Q: What chemical problem does this site on phosphopantetheine adenylyltransferase, from Gammaproteobacteria, pose for a binder?

A: It mixes arginines, carboxylates and exposed backbone with a helix bearing leucines and an isoleucine. A binder must cover the nonpolar surface while finding partners for the polar groups it buries.

Q: Here are the sequences, each numbered sequentially rather than by an antibody scheme.

Target: MSEAKHVRAAYTGTFDPITNGHADVIRRAAGMFSELIVAVASNSSKKSIFDHAERVELAQLALADVDNVTVMSAQGLIVDFARKHGVAVLVRGVRGVGDYEYEKQMAVMNRHLAPEIETVLLAPSPEYAHISSTLVREIAFLDGRITGLVPEVVAKRLHEKTSG

Starting nanobody: QVQLQESGGGLVQAGGSLRLSCAASGSIFGIDFMGWYRQAPGKQRELVAAILGNGETHYANSVKGRFTISRDNAANTVYLQMNSLKPEDTAVYYCNVLTAFEDTRSPAYWGQGTQVTVSS

In silico complex, binder last:
Amino acid sequence: MSEAKHVRAAYTGTFDPITNGHADVIRRAAGMFSELIVAVASNSSKKSIFDHAERVELAQLALADVDNVTVMSAQGLIVDFARKHGVAVLVRGVRGVGDYEYEKQMAVMNRHLAPEIETVLLAPSPEYAHISSTLVREIAFLDGRITGLVPEVVAKRLHEKTSG
Amino acid sequence: QVQLQESGGGLVQAGGSLRLSCAASGSIFGIDFMGWYRQAPGKQRELVAAILGNGETHYANSVKGRFTISRDNAANTVYLQMNSLKPEDTAVYYCNVLTAFEDTRSPAYWGQGTQVTVSS
Repeated sequence: MSEAKHVRAAYTGTFDPITNGHADVIRRAAGMFSELIVAVASNSSKKSIFDHAERVELAQLALADVDNVTVMSAQGLIVDFARKHGVAVLVRGVRGVGDYEYEKQMAVMNRHLAPEIETVLLAPSPEYAHISSTLVREIAFLDGRITGLVPEVVAKRLHEKTSG
Repeated sequence: QVQLQESGGGLVQAGGSLRLSCAASGSIFGIDFMGWYRQAPGKQRELVAAILGNGETHYANSVKGRFTISRDNAANTVYLQMNSLKPEDTAVYYCNVLTAFEDTRSPAYWGQGTQVTVSS
């Protein structure tokens, strides 16, 4: 049999914070590709719980056990990041029709900008399909009961942020 | 297009009860988060109760023990049972849903809301 192709992929997001939903999709993508870069996008949102450095650190800690995953800071267009890092595939998570329509539009735009880069859409496992960073932030401030929604390191940091 | 319809608000005396309903129309099959928010005059909208796709419920401390959120999956409807109402609960109540897995688009579907007024 021929050797499997060496394909480097990237999963981009804000990760404020990284969730068990993100981790599920990332782990599954890491099983499909030779290397996976988790690209933590810069943002200027004044409502971010975690600053950029914190979001990178939390993602690194949450994914430390995945050998072929590298977490990096990313700025600007994701296709420029992909070209710079030899990324052939962009991975995004979707759960339903609304997600698909948005991600399709983004994939079409990215292909227009960089025809050599493909986008793959992955569905999260059913037990994680309800989890997003927005939900986590809402619940964290509501009653703090975020166990099972986020990696343990993230839960600890959120409790420190919301308690004090 | 998805539309949210809140109902069940009204004027009630302190200590009274109301049951709010939120029906979603359109294609939001598989809603994974539904929540009730409220906005008092001059204040920001705040989440007071949420129910997740797995049935787990969450409440703000100010309403815990008095409010109960529930959902009817067949009707794609969420309810807020409000007991032991206080004047501080006076607000316009809105329901909302989150349907996006990624935080890359505007997630909010806001209805017109339903007014709850609690007299002392």

How do they meet?

A: Every structure and binding outcome here is computed, with nothing measured. The binder's CDR3 lies against target Tyr11, Arg92 and Tyr102. Binder Phe33, Leu47, Leu52 and Leu98 cover the helix around target Leu135, while binder Asp32 and Glu56 form salt bridges with target Arg95 and Arg145, respectively. Each variant is compared with the parent sequence, meaning the best design so far.

Q: What about Leu52 to Tyr, Thr99 to Arg and Asp103 to His together? Leu52 touches target His130 and Leu135, Thr99's backbone bonds to target Arg95, and Asp103 engages target Ser133, Thr134 and Arg137.

A: Predicted affinity decreases sharply. No reliable pose emerges; added bulk or the lost salt bridge to Arg137 could be responsible, but the mutations cannot be separated.

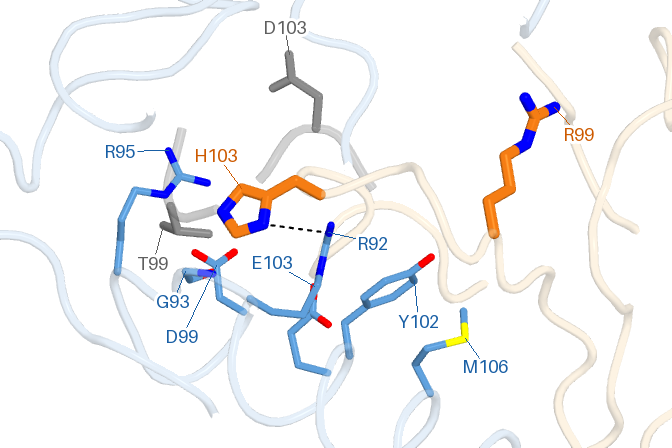
Asp103 to His and Thr99 to Arg near target Arg92, Arg95 and Tyr102, with old side chains gray, new ones orange and target residues blue. In every panel, a dashed line is a polar contact in that particular model; only those that persist from model to model count as bonds in the text.

Q: Binder Glu102 hydrogen-bonds to target Tyr11 and the Gly93 backbone, and lies against Arg92. What does Glu102 to Tyr do?

A: It is predicted to weaken binding greatly. The binder cannot be placed with confidence, perhaps because a large ring fits this polar spot poorly.

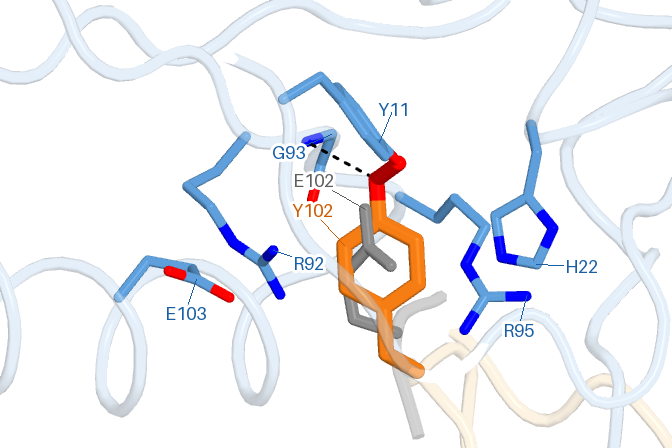
Glu102 to Tyr, with target Tyr11, Arg92 and Gly93.

Q: And Phe33 to Leu, where the ring rests on target Leu135?

A: This is computed to be strongly unfavorable, leaving the pose uncertain. Leucine remains nonpolar but may lack the reach needed here.

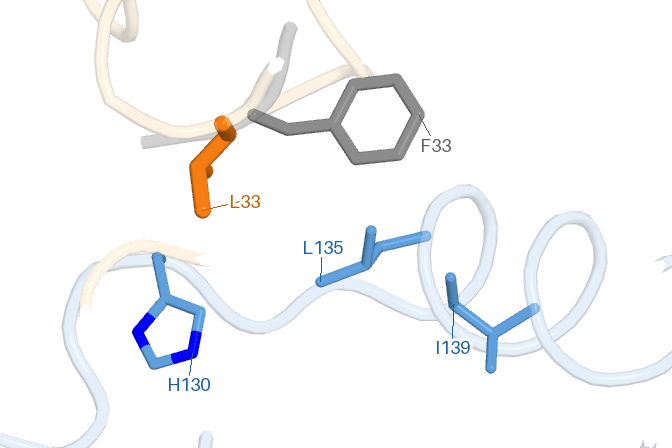
Phe33 to Leu beside target His130, Leu135 and Ile139.

Q: Binder Tyr59 only grazes target Leu142 and Asp143. How does Tyr59 to Asp fare?

A: Predicted affinity is lower. Without a dependable pose, repulsion from target Asp143 is only a possible reason.

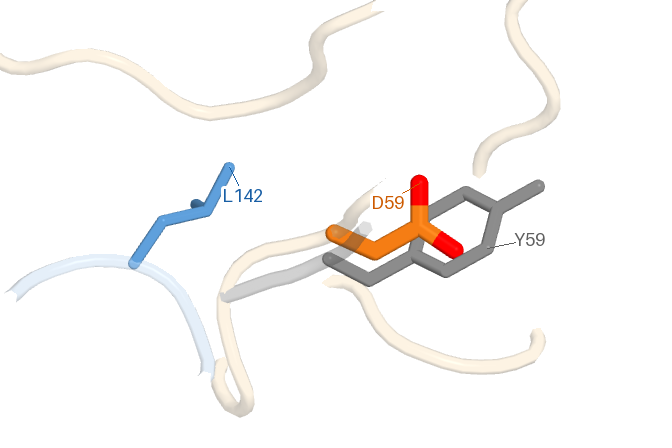
Tyr59 to Asp near target Leu142.

Q: What about Ser106 to Asp, at a position with no lasting target contact?

A: The mutation is computed to be unfavorable. No clear pose results, and the contacts do not explain why.

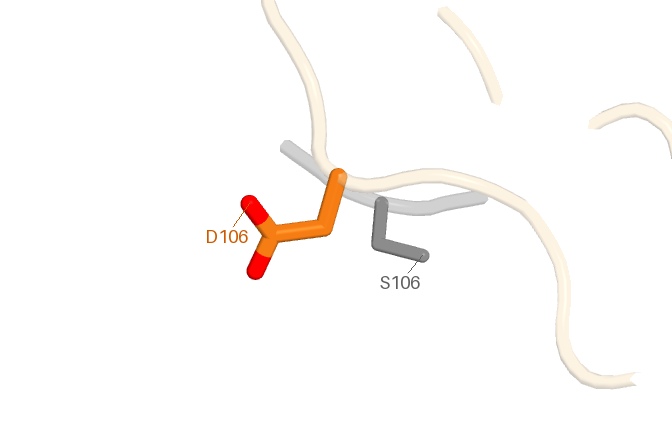
Ser106 to Asp, with no target residue close enough to draw.

Q: Binder Thr104 hydrogen-bonds to target Arg92 and contacts Tyr102. What happens with Thr104 to Asp?

A: Predicted affinity increases greatly, and this becomes the parent sequence. Asp104 forms a salt bridge with Arg92. That charge pairing probably outweighs losing both its Tyr102 contacts and the packing of binder Leu98 against target Leu135.

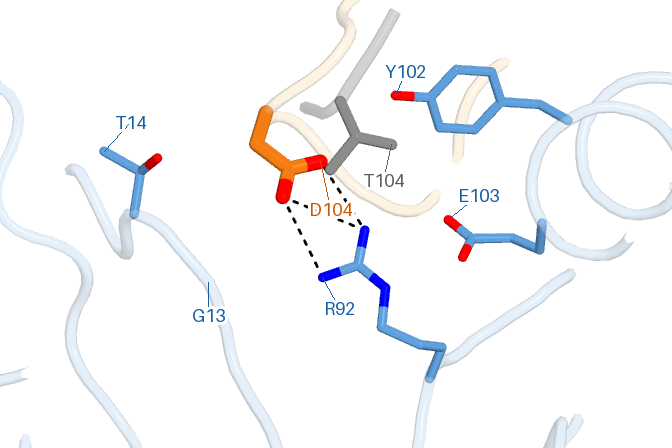
Thr104 to Asp among target Thr14, Arg92 and Tyr102.

Q: And Phe29 to Ser in CDR1, where the ring has no consistent target partner?

A: The modelled interface improves, so Ser29 is carried forward. It hydrogen-bonds to the backbone of target Val97. Nearby, binder Gly30 gains a backbone bond to target Arg95, and binder Asp32 reaches target Ser132 and Leu135, suggesting that a small polar residue lets the loop settle closer.

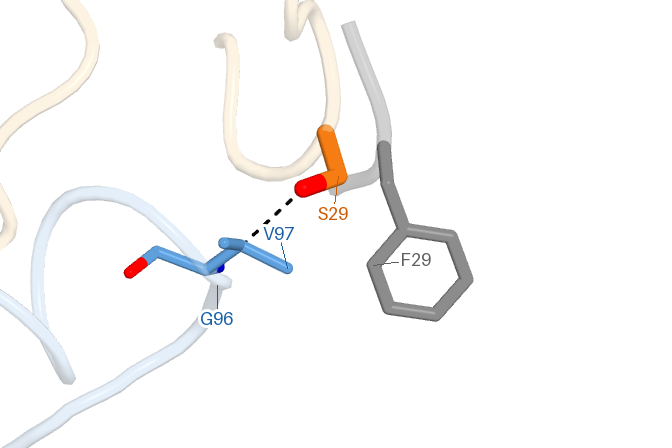
Phe29 to Ser beside target Gly96 and Val97.

Q: What of Asp32 to Leu, Ala100 to Gly and Glu102 to Ser together? Asp32 and the Ala100 backbone hold target Arg95, while Glu102 meets target Tyr11, Arg92 and Gly93.

A: The modelled interface deteriorates severely. Leu32 touches target His130, Gly100 makes only faint contact, and Ser102's backbone bonds to target Arg95 and Asp99. Binder Asp103 gains a salt bridge to Arg95, but those from binder positions 32 and 56 disappear, which may contribute to the combined loss.

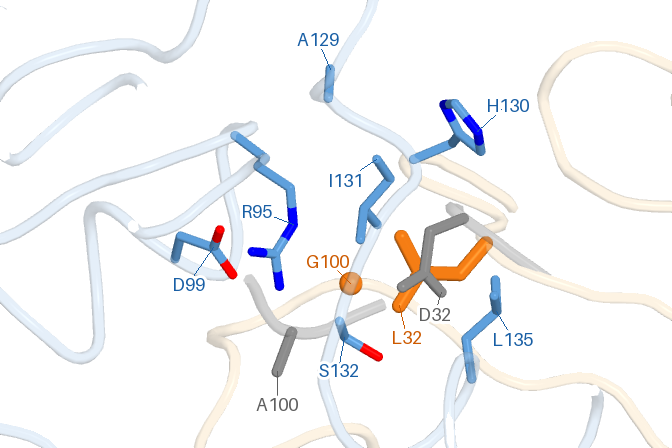
Asp32 to Leu and Ala100 to Gly, with target Arg95, Asp99 and His130.

Q: Binder Gly30 bonds through its backbone to target Arg95. How does Gly30 to Asn compare?

A: It is predicted to weaken binding. Asn30 finds no stable partner, and binder Ser29 and Asp32 lose their recently gained contacts. Glycine may permit a loop shape that asparagine disturbs.

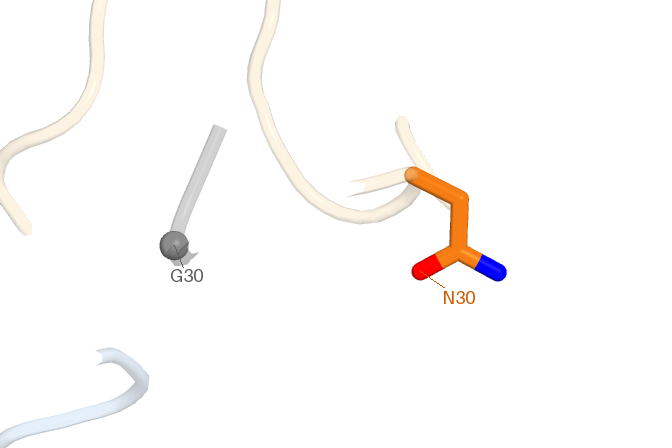
Gly30 to Asn, with the old binder overlaid on the new pose and no target residue near enough to draw.

Q: Consider Phe33 to Trp, Leu52 to Thr and Phe101 to Tyr. Phe33 and Leu52 cover target Leu135, and Phe101 lies against target residues including Val25 and Pro124.

A: Predicted affinity is much lower, with no trustworthy pose. Changing size and polarity at these packing positions may spoil the fit, though no single mutation can be blamed.

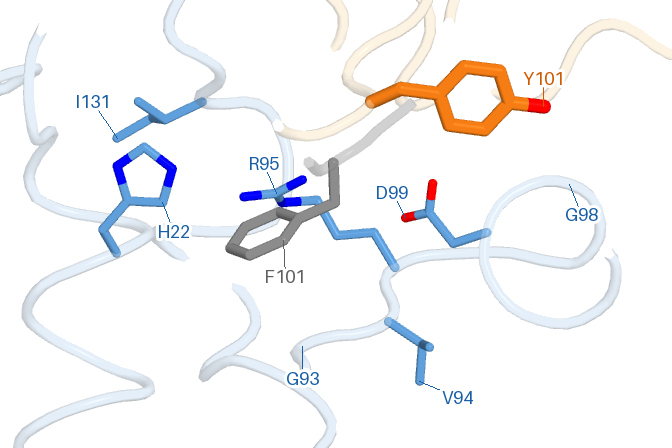
Phe101 to Tyr near target His22, Gly93 and Arg95.

Q: What does Asp32 to Leu do alone? The aspartate pairs with target Arg95 and hydrogen-bonds to Ser132.

A: It is computed to be highly unfavorable. The pose is unresolved, suggesting that this parent sequence depends on the carboxylate's polar contacts.

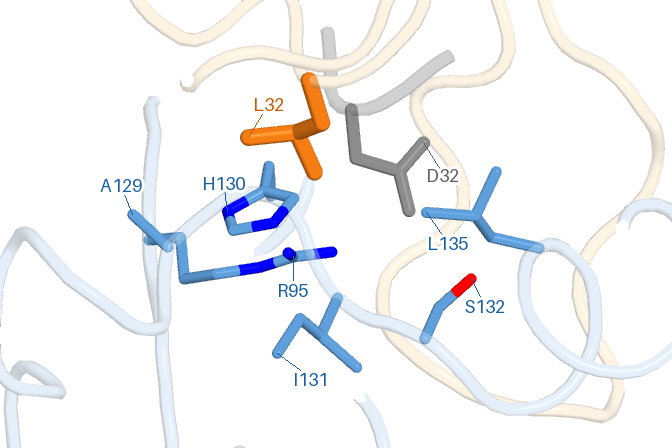
Asp32 to Leu among target Arg95, His130 and Ser132.

Q: And Ala108 to His, where alanine makes no persistent target contact?

A: Predicted affinity is higher, and His108 joins the parent sequence. It only brushes target Thr134 and Glu138, so the benefit may be indirect. Binder Ile31 and Leu98 gain contacts with target Arg95, and binder Leu52 with target Leu149, while binder Ser29 and Gly30 lose their hydrogen bonds.

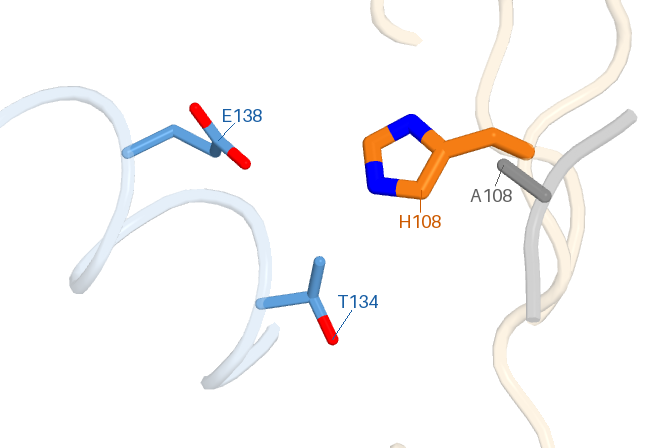
Ala108 to His beside target Thr134 and Glu138.

Q: What about Asp32 to Leu, Phe33 to Met and Glu102 to Gly together? Asp32 pairs with target Arg95, Phe33 covers target Leu135, and Glu102 bonds to target Tyr11 and Gly93.

A: The combination is predicted to strengthen binding, and all three are kept. The pose shifts: Leu32 meets target His130, Met33 spans target Leu135 and Glu138, and Gly102's backbone bonds to target Arg95 and Asp99. Binder Asp103 now occupies the Tyr11 site. This rearrangement may make Asp32 and Glu102 dispensable, but no mutation earns the credit alone.

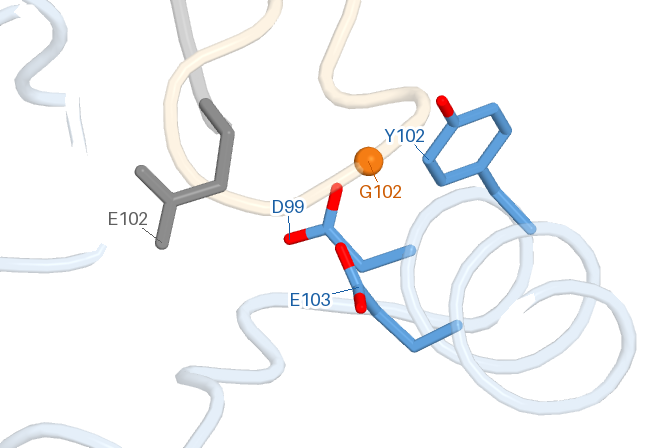
Glu102 to Gly near target Asp99, Tyr102 and Glu103, with the old binder overlaid on the new pose.

Q: Binder Leu32 now rests against target His130. What follows from Leu32 to His?

A: Predicted affinity decreases steeply. His32 touches target Arg95 as well as His130, but binder Met33 loses target Glu138 and binder Phe101 loses target Gly98. The ring may unsettle neighbouring packing, though the contacts hardly explain so large a drop.

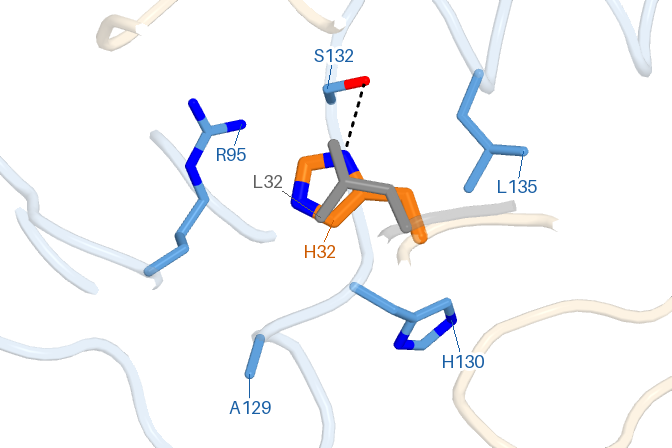
Leu32 to His, with target Arg95, His130 and Leu135.

Q: And Arg105 to Gln? The arginine lies against target Tyr102, and its backbone bonds to target Arg95.

A: Predicted affinity is essentially unchanged, so Arg105 stays. Glutamine preserves those contacts and adds a hydrogen bond to Tyr102, suggesting that positive charge matters little here.

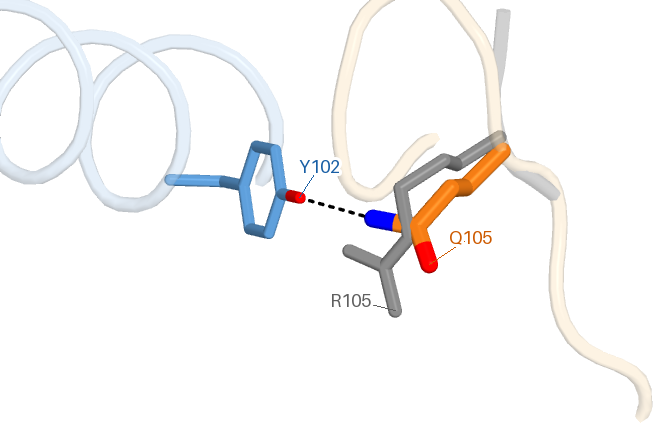
Arg105 to Gln beside target Tyr102.

Q: Which design is best overall?

A: The one carrying Phe29 to Ser, Asp32 to Leu, Phe33 to Met, Glu102 to Gly, Thr104 to Asp and Ala108 to His. Its predicted affinity is far higher than the starting nanobody's, and its interface is modelled confidently.

Its sequence: QVQLQESGGGLVQAGGSLRLSCAASGSISGILMMGWYRQAPGKQRELVAAILGNGETHYANSVKGRFTISRDNAANTVYLQMNSLKPEDTAVYYCNVLTAFGDDRSPHYWGQGTQVTVSS

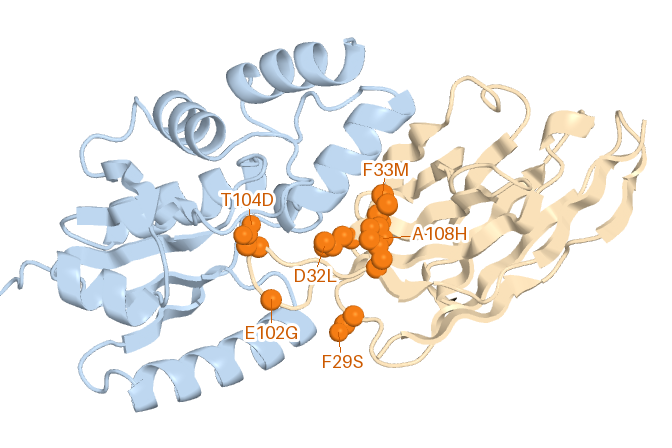
The final complex, with the target pale blue, the binder pale orange and side chains that differ from the start as orange spheres.

Q: What does this target want from a binder?

A: The predictions favor well-placed carboxylates in CDR3. Binder Asp104 gives the clearest single gain, initially pairing with target Arg92. In the final pose it bonds to target Thr14 and His22, while binder Asp103 engages target Tyr11, Arg92 and Gly93. Acid is not favored everywhere, as binder positions 59 and 106 show.

They also favor nonpolar cover for the target helix from Thr134 to Leu142, supplied by binder Met33, Leu47, Leu52 and Leu98, with His108 alongside. Binder Glu56 and His58 hold target Arg145, although no variant tests them. In CDR1, small residues suit positions 29 and 30.

On the binder, the predictions argue against Leu33, Tyr102 and His32 in the settings tried. Leu32 is favored only together with Met33 and Gly102 in a parent sequence carrying His108, so a salt bridge appears worth surrendering only when the surrounding loops can find another fit.